Designing an antibody Fv against NADH-quinone oxidoreductase subunit F

Target, NADH-quinone oxidoreductase subunit F from Eubacteriales (possibly one domain of it): MRVTICIGSACHLKGSREIIQQLQELVTEHGLSEKVDLNGSFCSGNCVNGVCVTVDDKLYSLKPDDTKEFFEKEILGRL

Starting Fv, numbered sequentially along each chain: VH: EVQLQQSGAELVRAGSSVKMSCKASGYTFTDYYMNWVKQRPGQGLEWIGYINPGNGDTKYNEKFKGKTTLTVDKSSSTAYMQLRSLTSEDSAVYFCARLIIPLSPSSKPYWGQGTTLTVSS VL: DIQMTQTTSSLSASLGDRVTISCRASQDLSKFLNWYQQKPDGTVKLLIYYASRLQSGVPSRFSGSGSGTDYSLTISNLEQEDIATYFCQQTYSETLTFGGGTKLEIK

Predicted structure:
């Protein structure tokens, strides 16, 4: 499973680092470090209301407070 | 298995141009940026630029703007780098690399084997 | 572009030693920094990502530390196979620049 977090300047200001830290912790806590390819990218897309995150080519817009629920639904729940 | 297979060694004259290739296999070519890196003998690694194979967008190190053109052929999963107006300073090993930004231990970059360019006077 | 500086270009140490290789950035990287090993045969391998995280399959004698503009790679208990050149790379901006490298030799 590939999870890509936008780390461009606009997404940095919207909290991409907090999202990354939470996802790194959640992946480790659930023993998924070898199953989940967590990586960063610079997107040229429209990150209007949150941080762009993709899971196997599905695009999401996240805020830091949404990260745990997102992980449970779209990462853990799809494994 | 992810593999990046680069074209063979080049011996070219100063003032000419060269185009080298990097054929990707084992993954979806358009999903990852392709980076190019220069290494002169006994020197460090120098980032040249990247191309997004999905849309052709490029970004270059300022030192290589005007020297370098990056392109892709999506149908053959092949990235290309052209160097123009060659001088002895361009003699180096050139790598293509899938340099993702790893955020977990299962994320890893992949490097081509390198293409040696020798520019003769 | 973000400039990456490794002030030590070469370093000699004995087997079993502990060495530290430094890397300084021209701006805050927020831990978006990698360490690579290049063996004498030219092979390049990721050792450390996100400043301090160990890549899968890398021996635990390698560790990374630092934040802001100052980062370091530590190799404990040097082995013969650690003869290589070590590069930092910033991943904070799209321009993915490398440090100049530190060549490690075993004396």
């Amino acid at each position: 499973m590939r999870v890509t977090i936008c780390i461009g300047s606009a997404c940095h200001l919207k909290g991409s680092r907090e999202i990354i830290q939470q996802l790194q912790e959640l992946v480790t806590e659930h023993g998924l470090s070898e199953k989940v390819d967590l990586n960063g990218s610079f997107c040229s897309g429209n990150c209007v209301n949150g941080v762009c995150v993709t899971v196997d080519d599905k695009l999401y817009s996240l805020k830091p407070d949404d990260t745990k629920e997102f992980f449970e639904k779209e990462i853990l729940g799809r494994l | 298995e992810v593999q990046l297979q680069q074209s063979g060694a080049e011996l070219v004259r100063a003032g000419s141009s060269v185009k080298m290739s990097c054929k990707a296999s084992g993954y979806t070519f358009t999903d990852y940026y392709m980076n190019w890196v220069k290494q002169r003998p006994g020197q460090g690694l120098e980032w040249i630029g990247y191309i997004n194979p999905g849309n052709g967008d490029t970004k270059y190190n300022e030192k290589f703007k005007g020297k370098t053109t990056l392109t892709v052929d999506k149908s053959s999963s092949t990235a290309y780098m052209q160097l123009r107006s060659l001088t002895s300073e361009d003699s180096a090993v050139y790598f293509c690399a899938r340099l993702i930004i790893p955020l977990s231990p299962s994320s890893k970059p992949y490097w081509g084997q390198g293409t040696t360019l020798t520019v003769s006077s | 572009d973000i400039q990456m500086t490794q002030t030590t270009s070469s370093l000699s140490a004995s087997l079993g030693d502990r060495v530290t290789i430094s890397c300084r950035a021209s701006q805050d990287l927020s831990k978006f920094l990698n360490w690579y090993q290049q063996k004498p045969d030219g092979t390049v391998k990721l050792l450390i990502y996100y400043a301090s995280r160990l890549q899968s399959g890398v021996p635990s004698r390698f560790s990374g530390s630092g934040s802001g503009t100052d980062y370091s790679l530590t190799i404990s208990n040097l082995e013969q196979e650690d003869i290589a050149t070590y590069f930092c790379q910033q991943t904070y901006s799209e321009t993915l620049t490398f440090g100049g490298g530190t060549k490690l030799e075993i004396k």

All structures and binding changes described here are computed predictions, not experimental observations.

1. The first candidate combines light-chain F32W and Y92D. Phe32 packs against target Ile7 and Ile20, while Tyr92 grazes target Ile7, His12 and Phe42. The variant is predicted to bind less tightly than the parent sequence, here the starting Fv. No reliable pose emerges. A larger ring may fit poorly, or a carboxylate may be unwelcome beside nonpolar side chains.

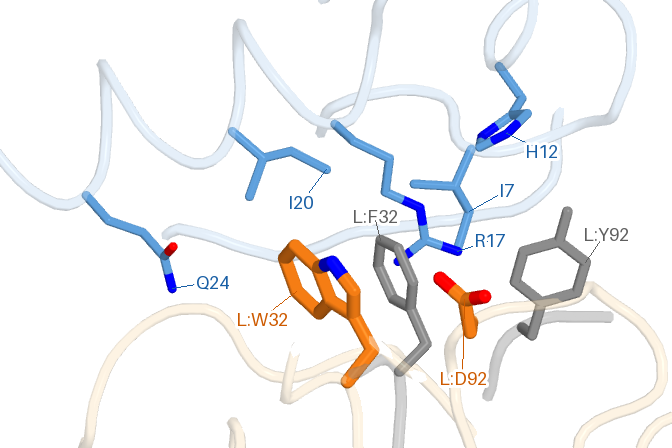
Light-chain F32W and Y92D near target Ile7, His12 and Ile20, with old side chains gray, new ones orange and target residues blue. These views use one predicted model apiece and draw its polar contacts as dashes; the text follows the consensus of the predictions, so the two can differ.

2. Heavy-chain L103M is paired with light-chain R53K. Leu103, in CDR-H3, packs against target Ile20, Leu38 and Asn39, and its backbone hydrogen-bonds to Gln24 and the Leu38 backbone. Arg53 only brushes target Gln24. The pair is predicted to be strongly unfavorable for binding. The variant's placement is uncertain. Flexible methionine may fill the hydrophobic site less well than branched leucine, although the lysine could also be responsible.

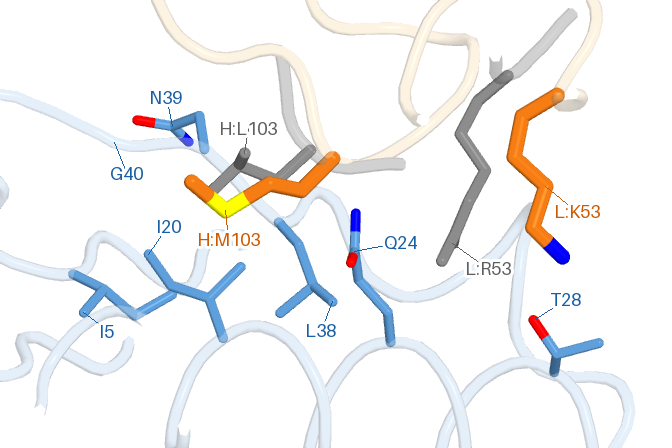
Heavy-chain L103M and light-chain R53K with target Ile20, Gln24, Leu38 and Asn39.

3. Heavy-chain S106A removes a CDR-H3 hydroxyl. Ser106 hydrogen-bonds to the backbone of target Ser33 and Val36 and packs against Glu34. Predicted affinity after S106A stands above that of the parent sequence, and the edit is carried forward. Ala106 makes a backbone-to-backbone hydrogen bond with Ser33 and packs against Glu34 and Asp37, while light-chain Arg53 gains a hydrogen bond to target Gln24. A methyl group may let the loop settle closer without a hydroxyl to desolvate.

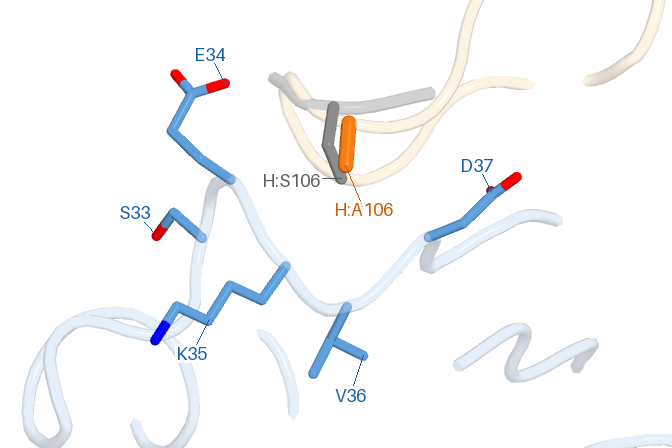
Heavy-chain S106A beside target Ser33, Glu34, Val36 and Asp37.

4. Heavy-chain S104K puts a long, charged side chain into CDR-H3. Ser104 hydrogen-bonds to the backbone of target Val36 and Leu38, and also packs against Leu38 and pairs with it backbone to backbone. For this candidate, computed affinity declines sharply. No dependable structure results. Lysine probably cannot fit where a short hydroxyl reaches the edge of the target strand.

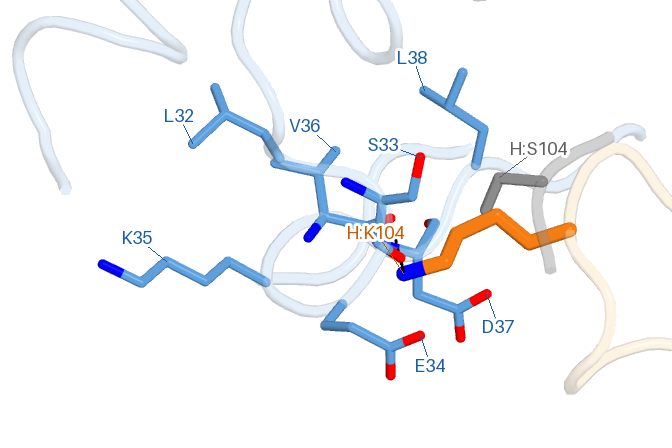
Heavy-chain S104K beside target Val36, Asp37 and Leu38.

5. Light-chain T91D changes a CDR-L3 threonine that lightly touches target Ile7 and Phe42. The variant is predicted to bind far less tightly than the parent sequence. Its pose is unresolved, and such faint contacts explain little. A charge here may be costly to bury or may disturb the neighboring loops.

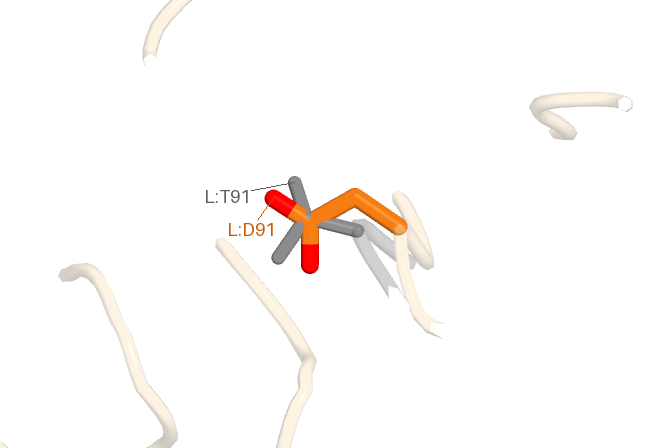
Light-chain T91D laid onto the earlier design's pose, with no target residue close enough to draw.

6. Light-chain E94V replaces a CDR-L3 glutamate that packs against target Phe42. The edit is predicted to be unfavorable for binding. Val94 packs against the same ring, so the contacts do not explain the loss. A more hydrophobic side chain is not automatically a better partner for an aromatic residue.

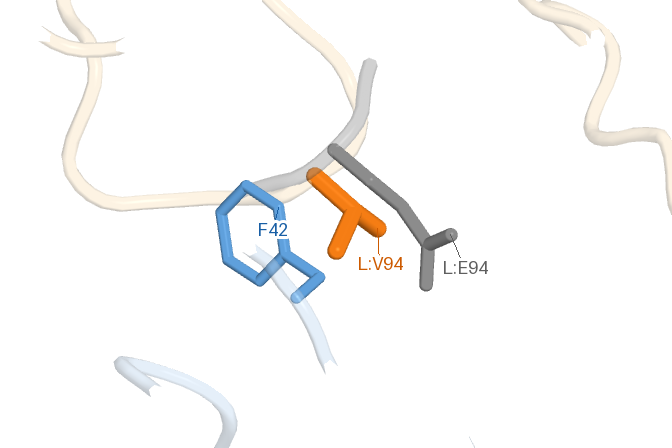
Light-chain E94V beside target Phe42.

7. This candidate joins heavy-chain S104L and light-chain F32Y. Ser104 bonds to the target backbone at Val36 and Leu38, and Phe32 now packs against target Ile7, Arg17 and Ile20. Modelled affinity stands far below that of the parent sequence. The complex cannot be placed with confidence. Leucine, like lysine, adds bulk and removes the hydroxyl at position 104, though the new tyrosine hydroxyl may also be poorly accommodated.

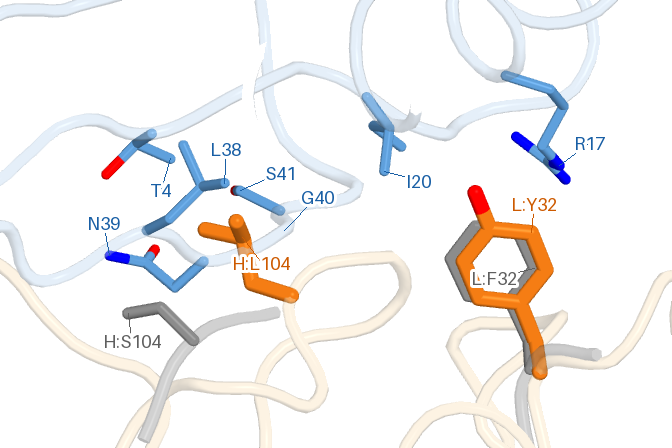
Heavy-chain S104L and light-chain F32Y laid onto the earlier design's pose, with target Arg17, Ile20 and Leu38.

8. Heavy-chain I101L and P105K both alter CDR-H3. Ile101 packs against target Ile7, Gly40 and Phe42 and shares a backbone hydrogen bond with Gly40. Pro105 rests on target Ser33 and Glu34. For this variant, predicted affinity falls steeply. Leu101 keeps Ile7 and Gly40 but loses Phe42, which heavy-chain Tyr33 and Tyr50 now contact. Lys105 packs against Glu34 and bonds backbone to backbone with Ser33. The light chain loses Phe32 packing on Ile7 and the hydrogen bonds from Arg53 to Gln24 and Ser56 to Glu34. Altered branching or the loss of proline's rigidity may reseat the Fv.

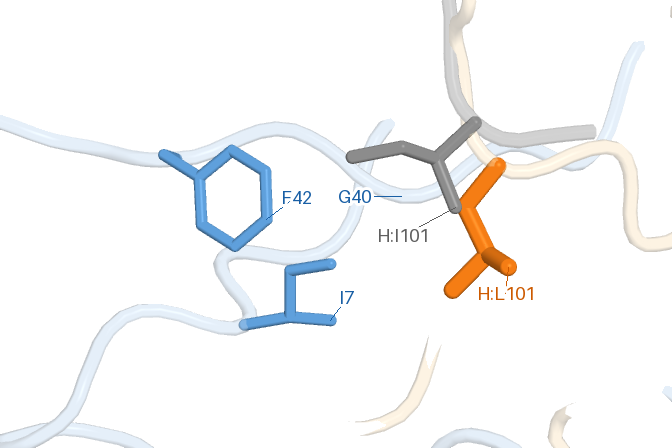
Heavy-chain I101L with target Ile7, Gly40 and Phe42.

9. Heavy-chain D31E accompanies heavy-chain S107R. Asp31, in CDR-H1, packs against target Arg2 and forms a salt bridge with it, while lying near the like-charged Asp57. Ser107 hydrogen-bonds to target Asp37. The variant is expected to bind much less tightly than the parent sequence. No trustworthy pose is found. Arginine could in principle pair with Asp37 but may be too long for the space, and a contribution from the glutamate cannot be excluded.

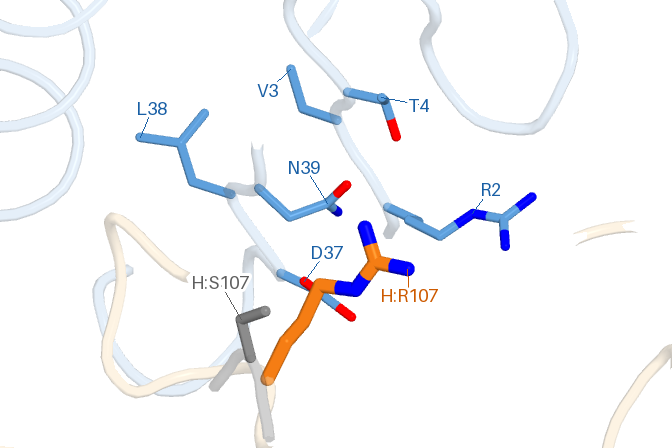
Heavy-chain S107R laid onto the earlier design's pose, near target Arg2, Asp37 and Asn39.

10. Heavy-chain I101Y and S104R enlarge the residue that packs against target Ile7, Gly40 and Phe42 and the one that bonds to Val36 and Leu38. Together they are predicted to be highly unfavorable for binding. The binding geometry is left undefined. Either side chain could push CDR-H3 off the target strand and break the backbone pairing.

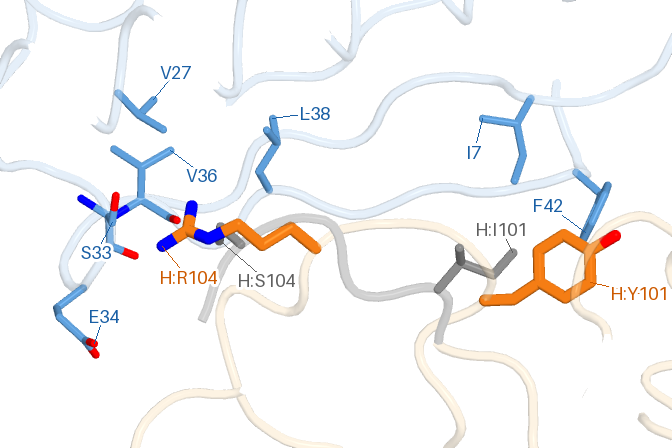
Heavy-chain I101Y and S104R laid onto the earlier design's pose, with target Ile7, Val36, Leu38 and Phe42.

11. Light-chain S30D changes a CDR-L1 serine that, in the parent sequence, makes only glancing contact with target His12 and Arg17. Computed affinity after S30D stands above that of the parent sequence, and the edit is kept. Asp30 packs against Arg17 and forms a salt bridge with it. Charge complementarity with this helical residue is the likely source of the gain.

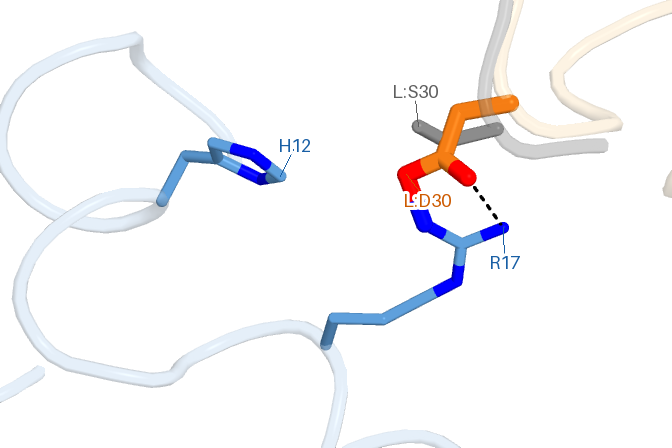
Light-chain S30D with target His12 and Arg17.

12. Light-chain T95V and L96Y alter adjacent CDR-L3 residues, neither in steady contact with the target. For this candidate, predicted affinity improves, and both edits join the parent sequence. Val95 remains out of contact, and Tyr96 just reaches target Phe42. So faint a contact hardly explains the gain, which may instead reflect better support of the loop by either edit.

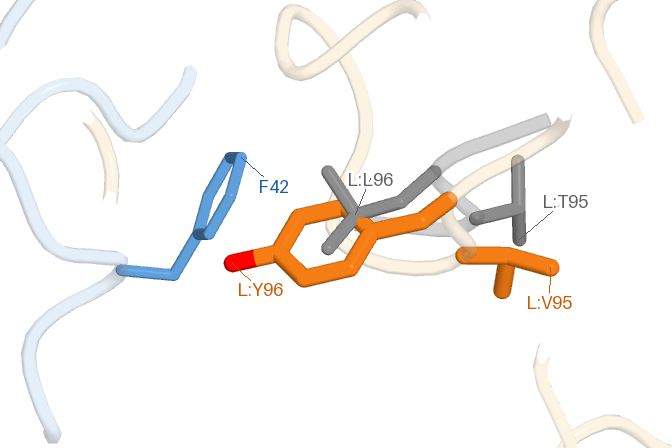
Light-chain T95V and L96Y near target Phe42.

13. Heavy-chain I100T and P109I flank the binding stretch of CDR-H3, where neither original residue consistently touches the target. The variant is predicted to bind more tightly than the parent sequence, and both edits are retained. Thr100 grazes target Asn39, while Ile109 makes no lasting contact. The effect may come through loop conformation and cannot be assigned to one edit.

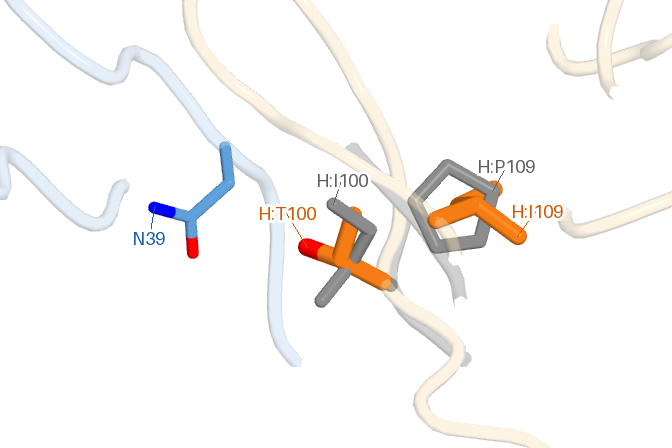
Heavy-chain I100T and P109I near target Asn39.

14. Heavy-chain S104T adds a methyl group to the serine that bonds to the backbone of target Val36 and Leu38. The edit is predicted to be roughly neutral for binding and is not adopted. Thr104 preserves the hydrogen bonds and the packing against Leu38. Set beside the lysine, leucine and arginine candidates, this suggests that the site suits a small hydroxyl-bearing residue.

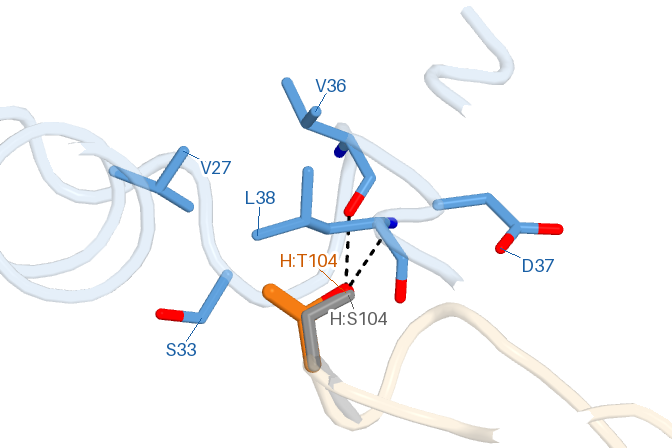
Heavy-chain S104T beside target Val36, Asp37 and Leu38.

15. Heavy-chain D31Y replaces an aspartate that by now holds target Arg2 only through a hydrogen bond from its own backbone. Modelled affinity stands about level with that of the parent sequence, which stays unchanged. Tyr31 makes the same bond, probably because a backbone contact depends little on the side chain.

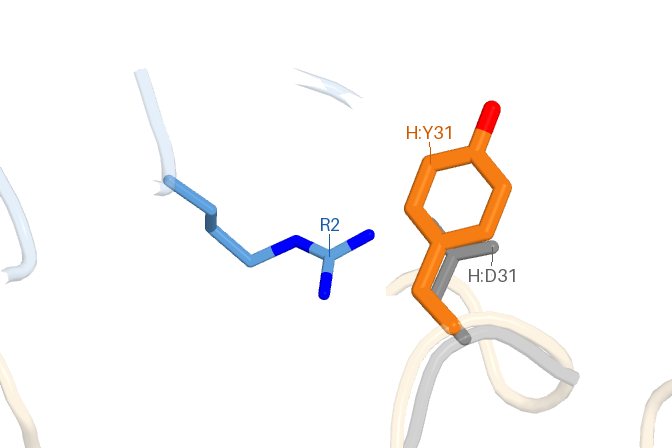
Heavy-chain D31Y beside target Arg2.

16. Heavy-chain Y32F is combined with light-chain Y50N. Tyr32 packs against target Arg2, and Tyr50, in CDR-L2, against target Gln24. For this variant, predicted affinity drops markedly. Phe32 scarcely reaches Arg2, Asn50 has no stable contact, and the pose shifts. Heavy-chain Ile101 loses target Phe42, Pro105 loses Glu34, and Ala106 loses its backbone bond to Ser33. One or both tyrosines may brace the orientation that CDR-H3 needs.

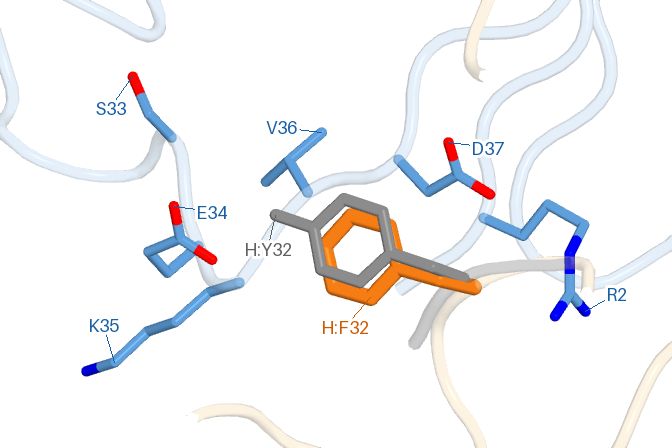
Heavy-chain Y32F, with the old binder laid onto the new pose, and target Arg2, Ser33, Glu34 and Asp37.

The best design is candidate 13, which carries heavy-chain I100T, S106A and P109I and light-chain S30D, T95V and L96Y. It is predicted to bind far more tightly than the starting Fv, with a confidently modelled interface.

Final sequence: VH: EVQLQQSGAELVRAGSSVKMSCKASGYTFTDYYMNWVKQRPGQGLEWIGYINPGNGDTKYNEKFKGKTTLTVDKSSSTAYMQLRSLTSEDSAVYFCARLTIPLSPASKIYWGQGTTLTVSS VL: DIQMTQTTSSLSASLGDRVTISCRASQDLDKFLNWYQQKPDGTVKLLIYYASRLQSGVPSRFSGSGSGTDYSLTISNLEQEDIATYFCQQTYSEVYTFGGGTKLEIK

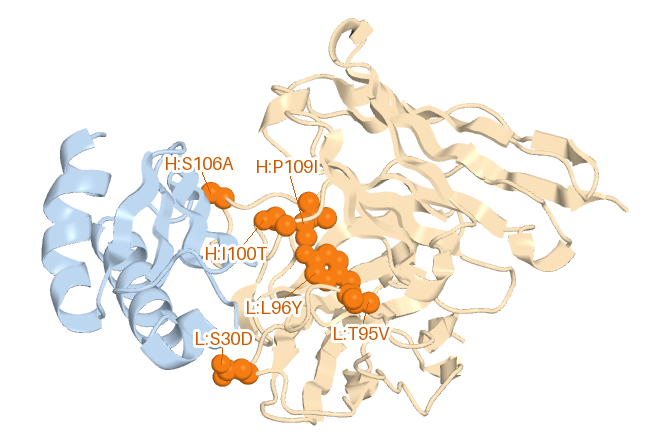
The whole final complex, with the target pale blue, the binder pale orange and side chains that differ from the start as orange spheres.

The predictions favor a CDR-H3 that pairs its backbone with the target strand at Leu38 and Gly40. Heavy-chain Ile101 and Leu103 supply branched hydrophobic side chains for target Ile7, Phe42, Ile20 and Leu38. Heavy-chain position 104 is best kept as serine or threonine, followed by compact Pro105, Ala106 and Ser107 against target Ser33, Glu34 and Asp37.

Around this core, the predictions favor an acidic light-chain residue 30 opposite target Arg17. They also support retaining light-chain Phe32 at Ile7, Tyr50 and Arg53 at Gln24, Ser56 at Glu34 and Glu94 at Phe42, along with heavy-chain Tyr32 at Arg2. Heavy-chain position 31 accepts aspartate or tyrosine, and loop positions with little direct contact can offer predicted gains.

The edits to avoid are a bulky residue at heavy-chain 104, aspartate at light-chain 91 and valine at light-chain 94. Enlarging heavy-chain 101 or 107, or altering light-chain Phe32 or the bracing tyrosines, also looks risky, although that evidence comes only from paired edits.